# Designing a minibinder for a Chloroflexota nucleotidyltransferase domain-containing protein

The target was a nucleotidyltransferase domain-containing protein from Chloroflexota.

Target sequence: MKAMALPRQTRARPRGFPPVAKTLPPAIERLVSELKPEKIILFGSYAYGEPTPDSDVDLLIVMRTRAKAIERYVAVSNILYPRDFPVDIIVKTPKEIKDAARKKSNFFLREIMAKGKVLYERPR

Starting binder: GLEEEIKKQKQEFKRFLRELREEASPLIQIFIDQLLKTDSIKRMALILAHMRRAAEGNVKEMEEFIRAKFYFKYMLRKIRRAKRQ

Computed backbone of the complex, before any changes:
């Protein structure tokens, strides 16, 4: 397993689970292997906040796909099952990210792209 | 001061919620309207917990919930930072 530079917040443990720093890298490896994504970004409490035992691990997965939103979610959920941490999943295409960057009204995606911790990025 | 900064951050949160409301599903709009009617952080957290439960099983509504939760956590982080001054 490659050494992944994780935020110190991932030393925290969700209620009923090991520390996220132990469980997140193998999950990312499975996602990369199965989905071949462009990028995986950690955001929220485990990236730059103060996680509590009830905090979810928040992941944005950027991948090229023609699949509909439900199909994307199901694919990711199946890869992460059984879950080793509570997780919230957002899946977007590069086009959807680019379109969000042009719209001031989508602060959510712009802030994640600006401040999130990139856990994986496809080599050029 | 601190009280003014907290009020400012709550107003910013509500601005983000109004933007989300414009494209949200009808169910999520109901919860956003409840969030817009309160200034209590404790009540906002309760409304968000119920919103999550209602959104389960619908991918679009779950994403809208995650976005609302993100705005709420962003507000809390800004308030927490201001308190450390």
């Amino acid at each position: 397993m490659k050494a992944m530079a994780l935020p110190r917040q991932t030393r925290a443990r969700p209620r009923g689970f090991p520390p996220v720093a132990k469980t997140l890298p193998p999950a990312i490896e499975r996602l990369v292997s199965e989905l071949k994504p462009e990028k995986i970004i950690l955001f929220g409490s485990y990236a730059y906040g103060e996680p509590t035992p009830d905090s979810d691990v928040d992941l944005l997965i950027v991948m090229r796909t023609r699949a509909k939103a439900i199909e994307r979610y199901v694919a990711v959920s199946n890869i992460l099952y059984p879950r080793d941490f509570p997780v919230d999943i957002i899946v977007k295409t590069p086009k959807e990210i680019k379109d969000a960057a042009r719209k001031k009204s989508n602060f959510f995606l712009r802030e994640i792209m600006a401040k999130g911790k990139v856990l994986y990025e496809r080599p050029r | 001061g601190l009280e003014e900064e907290i009020k400012k951050q709550k107003q910013e949160f509500k601005r983000f919620l109004r933007e989300l409301r414009e494209e949200a599903s009808p169910l999520i709009q109901i919860f956003i309207d409840q969030l817009l009617k309160t200034d209590s952080i404790k009540r906002m957290a309760l409304i968000l917990a119920h919103m999550r439960r209602a959104a389960e099983g619908n991918v679009k509504e779950m994403e809208e919930f995650i976005r609302a939760k993100f705005y709420f956590k962003y507000m809390l982080r800004k308030i927490r930072r201001a308190k450390r001054q």

All structures and effects on binding described here were predicted by computer, not measured in a laboratory.

## 1. I66S and K69P

Both mutations fell in the binder's fourth helix. Ile66 had packed against the target's Phe43, Asp88, Ile90 and Phe108, while Lys69 formed salt bridges with its Asp56, Asp58 and Asp88. The mutant scored far below the starting design, which remained the baseline. No reliable binding pose emerged. Lost hydrophobic bulk, lost charge or a helix distorted by proline could each have been responsible.

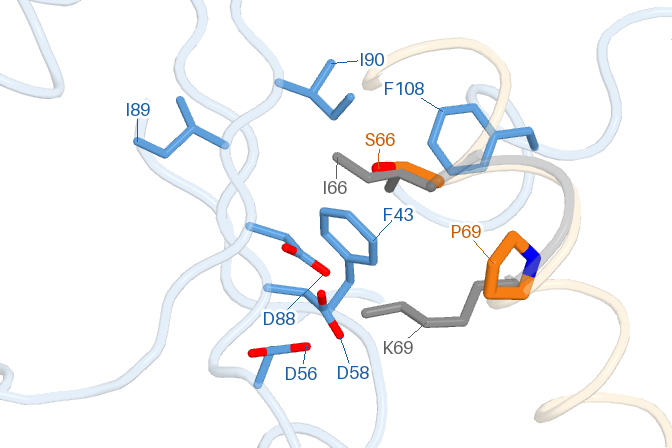
I66S and K69P overlaid on the earlier pose near target Phe43, Asp58, Asp88 and Ile90, with old side chains gray, new ones orange and target residues blue. The close-ups each come from a single predicted structure, whose polar contacts are dashed; some don't hold up in repeat predictions, and the text doesn't count them.

## 2. F16M and E63Q

Phe16, in the binder's first helix, had rested on target Phe107. Glu63, in the fourth, lay against target Ile90 and paired with Lys92. Predicted binding was much weaker, and the model could not place the binder with confidence. Glutamine cannot form a salt bridge, a plausible cause, although methionine's share was unknown.

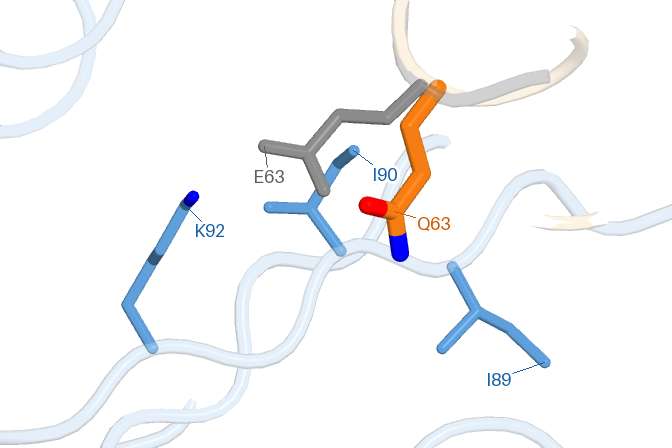
E63Q beside target Ile89, Ile90 and Lys92.

## 3. I66A and Y71H

This mutant shortened Ile66 and replaced Tyr71, which had packed on target Phe107 and Phe108. It scored far below the baseline and had no dependable pose. Both mutations reduced the nonpolar surface facing the target's phenylalanines, which probably mattered.

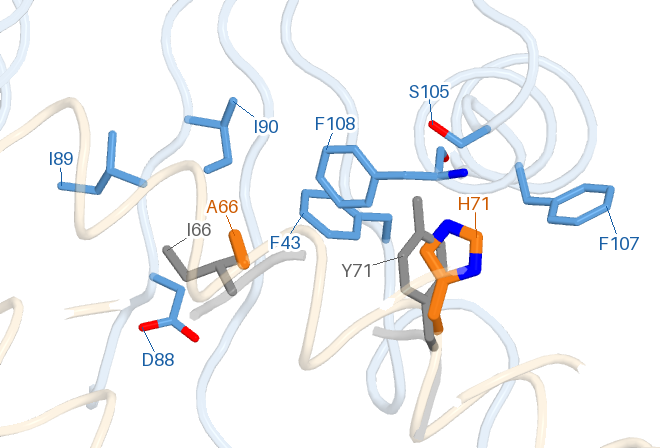
I66A and Y71H near target Phe43, Ile90, Phe107 and Phe108.

## 4. R52M, R67Q and R80L

Arg52, in the binder's third helix, had paired with target Asp56 and Asp88. In the fourth, Arg67 touched target Phe108 and Arg80 paired with Glu50. Together the mutations were predicted to be harmless, but they were not kept.

Met52 made no lasting contact, Gln67 stayed against Phe108, and Leu80 only grazed Glu50. Binder Glu19 gained contact with target Ser105, while Lys69 lost its bridge to Asp58. The arginines' salt bridges appeared dispensable.

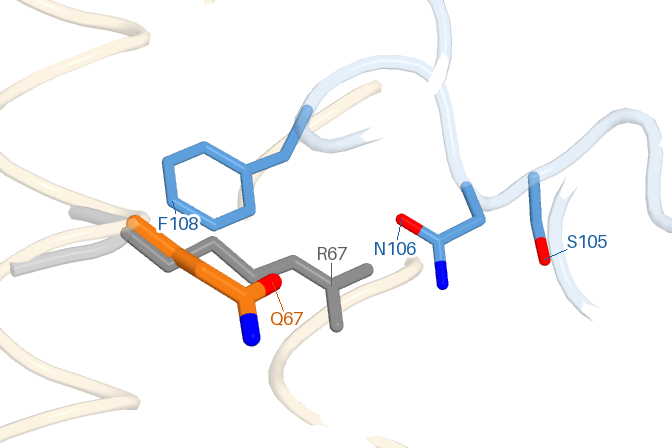
R67Q beside target Ser105, Asn106 and Phe108.

## 5. E63M

Here only Glu63, the partner of target Ile90 and Lys92, was changed. Predicted affinity was far lower, and the pose became uncertain. Methionine could offer packing but no charge, suggesting that the bridge to Lys92 was important and that its loss might also explain mutant 2.

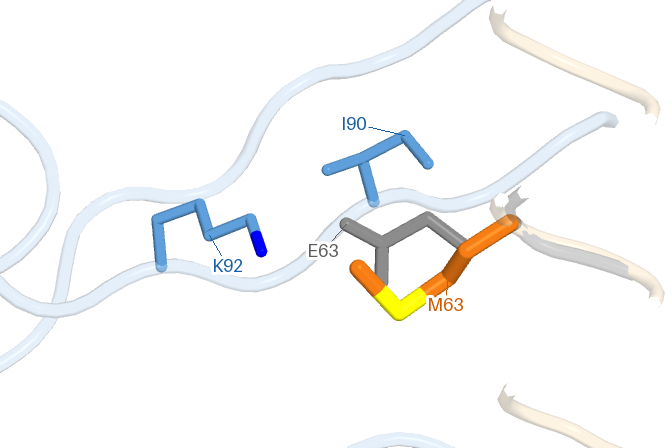
E63M overlaid on the earlier pose beside target Ile90 and Lys92.

## 6. E63L, K69Q and F70Q

These mutations removed the charges facing target Lys92 and the aspartates. They also replaced Phe70, which had nestled among target Phe43, Phe107, Phe108, Glu111 and Ile112. The mutant scored far below the baseline, with no trustworthy pose. Losing Glu63 might have sufficed, so the cost of the other mutations could not be judged.

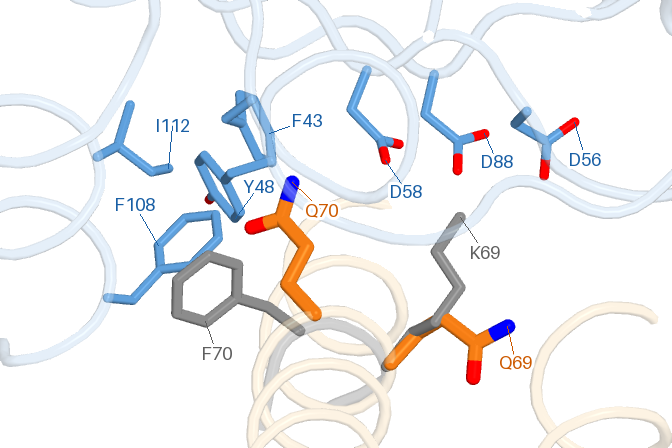
F70Q and K69Q overlaid on the earlier pose near target Phe43, Asp56, Asp58, Asp88 and Phe108.

## 7. F16H

Phe16, the first helix's contact with target Phe107, became histidine. The mutation was predicted to be helpful, and this mutant became the baseline. His16 still packed on Phe107. A smaller, more polar ring may have suited the spot, but the contacts did not reveal why.

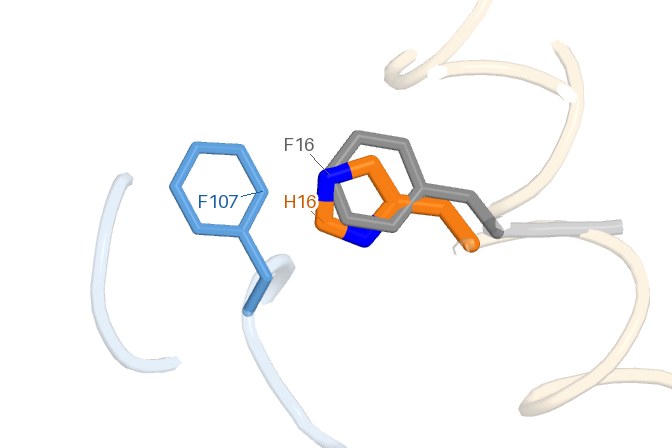
F16H beside target Phe107.

## 8. L46E and E61L

Neither Leu46, in the binder's third helix, nor Glu61, in the fourth, had touched the target consistently. Predicted affinity was higher, and both mutations were carried forward. The new residues also stayed clear of the target, so any benefit was presumably indirect, perhaps through the binder's own fold.

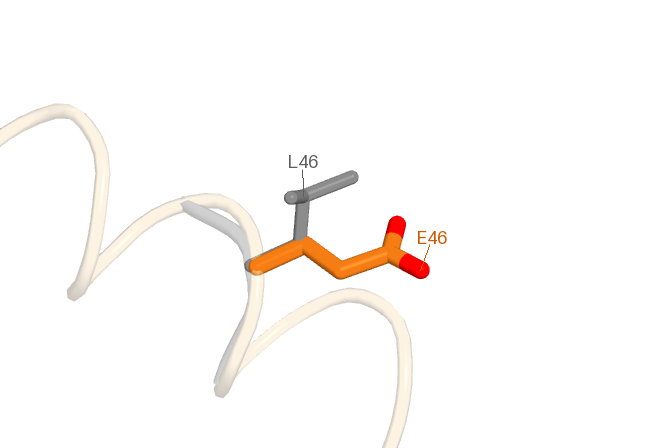
L46E, with no target residue close enough to be drawn.

## 9. E19L, L20F and K42E

Glu19, in the binder's first helix, had lain against target Ser105. Its neighbor Leu20 and the third helix's Lys42 had no regular target contact. The mutant scored above the baseline and replaced it.

Leu19 packed on Ser105, while Phe20 and Glu42 stayed off the target. Binder Glu23 gained a hydrogen bond to Ser105, and Tyr71 gained one to that residue's backbone. The mutations together seemed to seat the binder better against this target loop.

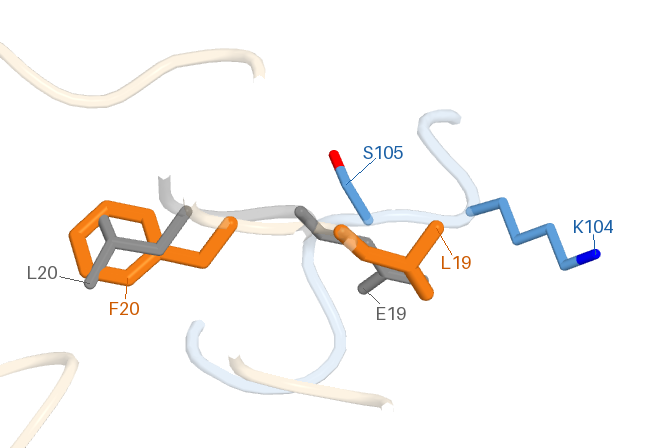
E19L and L20F near target Lys104 and Ser105.

## 10. H16Y, L19E and K83E

His16 had touched target Phe107 and Leu19 had touched Ser105, whereas Lys83, near the binder's end, had no stable contact. Predicted binding was weaker, so the baseline stood.

Tyr16 kept its packing and Glu83 stayed away, but Glu19 scarcely reached Ser105. The hydrogen bonds from binder Glu23 and Tyr71 to Ser105 disappeared, as did Tyr74's contact with target Glu111. This pointed toward position 19 without isolating it.

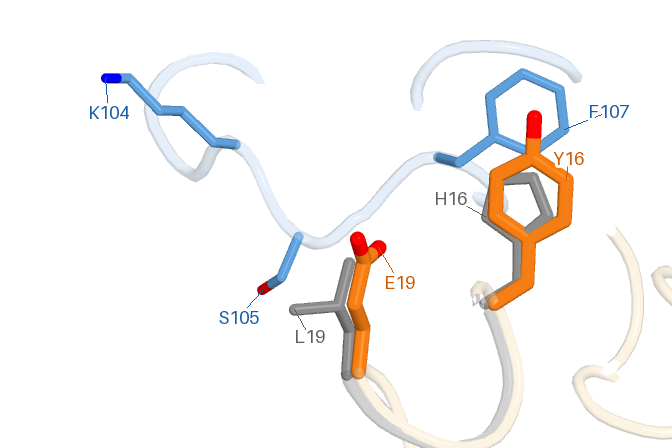
L19E and H16Y near target Lys104, Ser105 and Phe107.

## 11. K37A and Y74F

Lys37, in the binder's second helix, had made no persistent contact, while Tyr74, in the fourth, packed on target Phe107 and Glu111. Predicted affinity was essentially unchanged, and neither mutation was retained. Ala37 remained off the target and Phe74 preserved the packing, suggesting that the ring mattered more than its hydroxyl.

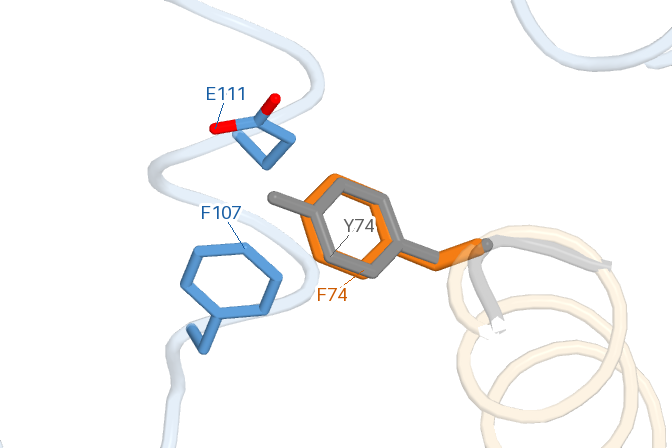
Y74F beside target Phe107 and Glu111.

## 12. R80N

Binder Arg80 had formed a salt bridge with Glu50 in a target loop. The mutant scored level with the baseline and was set aside. Asn80 had no lasting target contact. As in mutant 4, this bridge seemed to add little, perhaps because water competes well for peripheral charges.

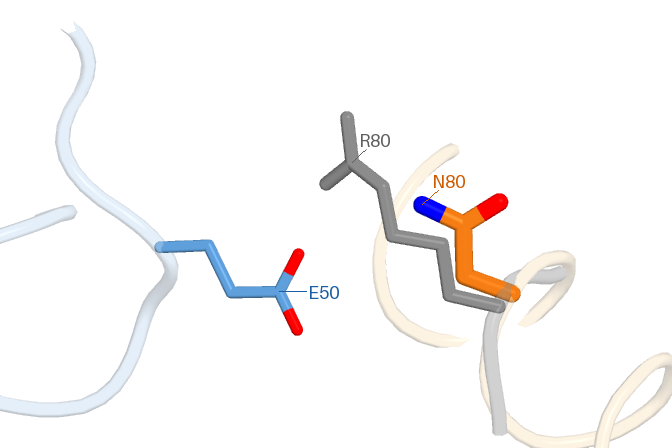
R80N near target Glu50.

## 13. R67H

In this baseline, Arg67 both packed on target Phe108 and hydrogen-bonded to the Ser105 backbone. Histidine was predicted to be harmful and was not adopted.

His67 nevertheless kept both interactions. Binder Leu19 also reached target Lys104, Glu23 paired with Lys103, and Tyr71 bonded to the Phe108 backbone. The contacts did not explain the decline. Since glutamine had been tolerated in mutant 4, flexibility may have mattered more than charge.

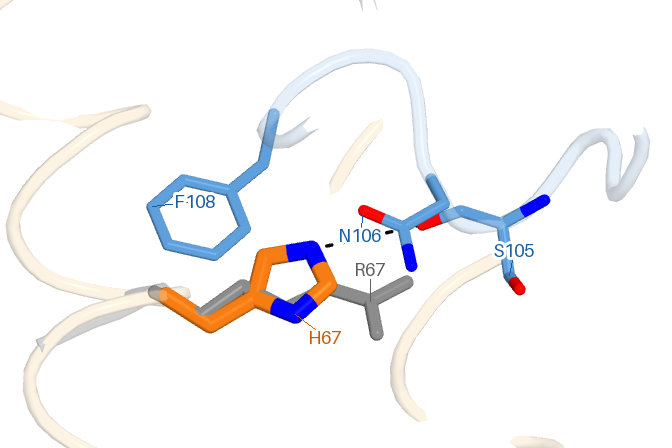
R67H beside target Ser105, Asn106 and Phe108.

## 14. L19T

Binder Leu19, which rested on target Ser105, alone became threonine. Predicted affinity was lower, and leucine stayed. Thr19 still touched Ser105, but Tyr71 lost its bond to that residue's backbone. As with glutamate, a polar residue here seemed to support the loop contact less well than leucine.

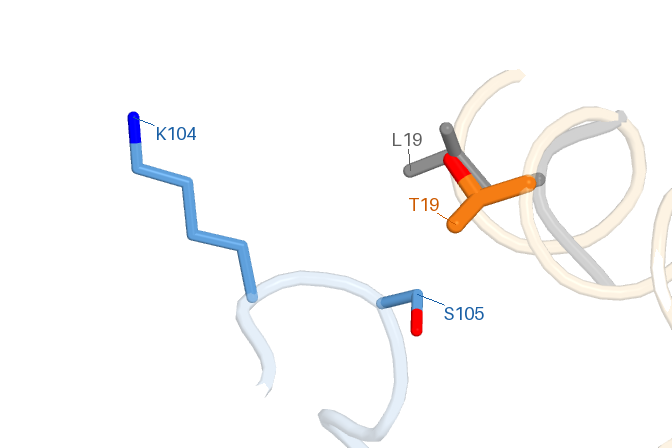
L19T near target Lys104 and Ser105.

## 15. E56Q, R67W and Y74F

Glu56, in a binder loop, had not engaged the target. Arg67 had contacted target Ser105 and Phe108, and Tyr74 had contacted Phe107 and Glu111. The mutant scored far below the baseline.

Trp67 packed on Asn106 and Phe108 but lacked the Ser105 bond. Binder Phe70 lost Phe107, although Tyr71 gained a bond to the Phe108 backbone. Gln56 stayed clear, and Phe74, tolerated earlier, kept its contacts, leaving the bulky tryptophan as the likeliest cause.

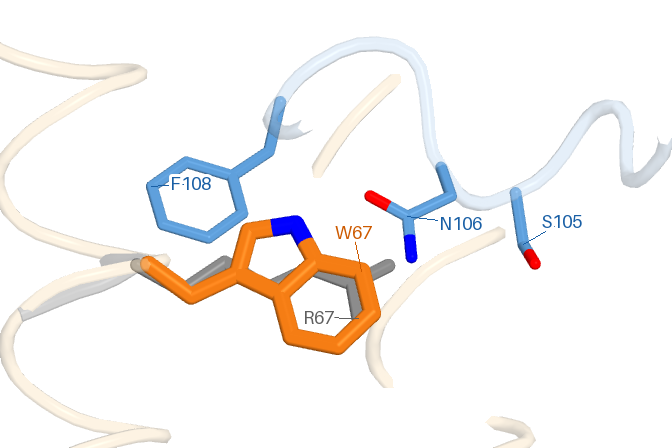
R67W beside target Ser105, Asn106 and Phe108.

## 16. R67Y and F70Y

Tyrosines replaced Arg67, beside target Ser105 and Phe108, and Phe70, within the target's cluster of phenylalanines. Predicted binding was far weaker.

Tyr67 packed on Ile90 and Phe108 without the Ser105 bond. Tyr70 hydrogen-bonded to target Tyr48 but lost Phe107 and Ile112, while binder Tyr71 again bonded to the Phe108 backbone. The new hydrogen bonds apparently did not repay the disturbed packing, though either mutation could have been responsible.

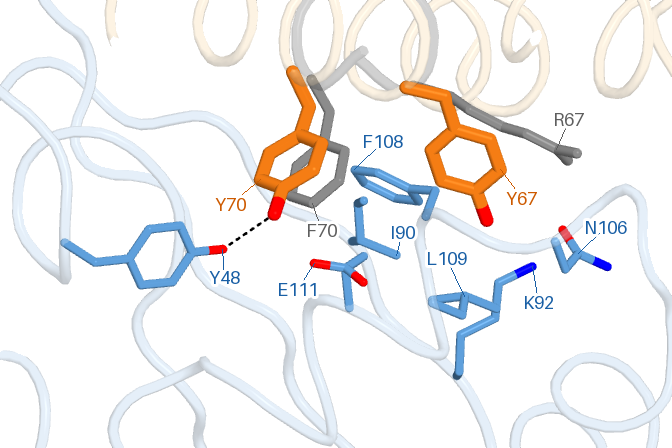
F70Y and R67Y near target Tyr48, Ile90, Phe108 and Glu111.

## 17. E63D, K69G and F70M

Binder Glu63 had paired with target Lys92, Lys69 with the aspartates, and Phe70 had packed among the phenylalanines. The combination was predicted to be very harmful, and no credible pose was found. Aspartate kept the charge with less reach, glycine removed a charge and favors helices poorly, and methionine lacked a ring. Their effects could not be separated.

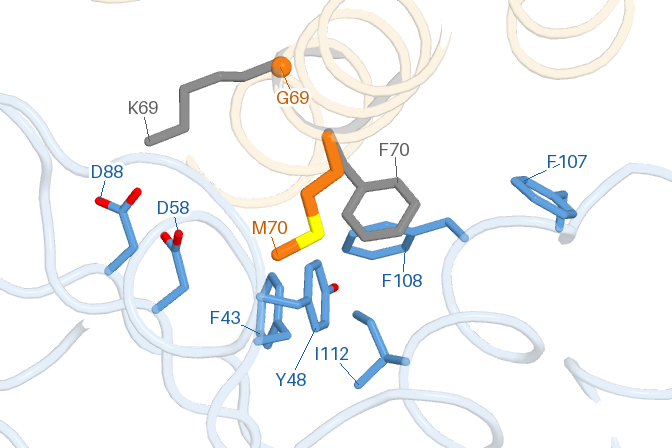
F70M and K69G overlaid on the earlier pose near target Phe43, Asp58, Asp88 and Phe108.

## The resulting design

Mutant 9 was the best overall, carrying F16H, E19L, L20F, K42E, L46E and E61L. It scored far above the starting design, and its interface was predicted with confidence.

Final binder: GLEEEIKKQKQEFKRHLRLFREEASPLIQIFIDQLLKTDSIERMAEILAHMRRAAEGNVKLMEEFIRAKFYFKYMLRKIRRAKRQ

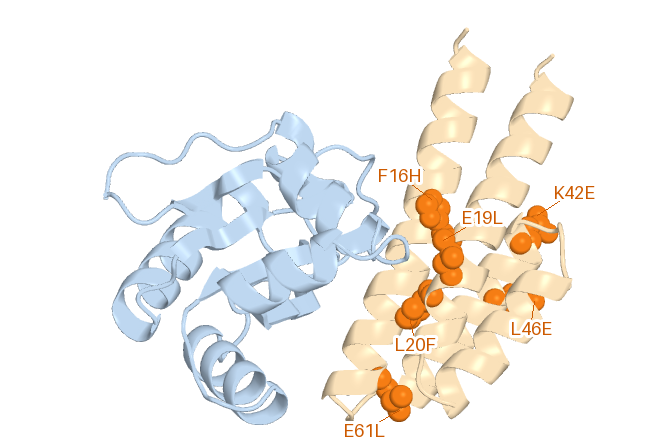
The final complex, with the target pale blue, the binder pale orange and side chains that differ from the start as orange spheres.

## What the target wants from a binder

The predictions favored an interface carried by the binder's fourth helix. Hydrophobic Ile66 and Phe70 covered the target patch around Phe43 and Phe108, with aromatic rings at 71 and 74 against Phe107. Glu63 paired with target Lys92, and Lys69 with Asp56, Asp58 and Asp88. Of these residues, only Glu63 was shown by a single mutation to be important. Binder Val59 and Arg77 also made contacts but went untested.

Along the target's Ser105 loop, the predictions favored histidine at binder position 16, leucine at 19 and a long, flexible residue at 67, with Glu23 and Tyr71 supplying hydrogen bonds. The charges at 52 and 80 and the hydroxyl at 74 appeared optional. The changes to avoid were a neutral residue at 63, a ring at 67, a polar residue at 19 and, on evidence from combined mutations only, shrinking Ile66 or replacing Lys69, Phe70 or Tyr71.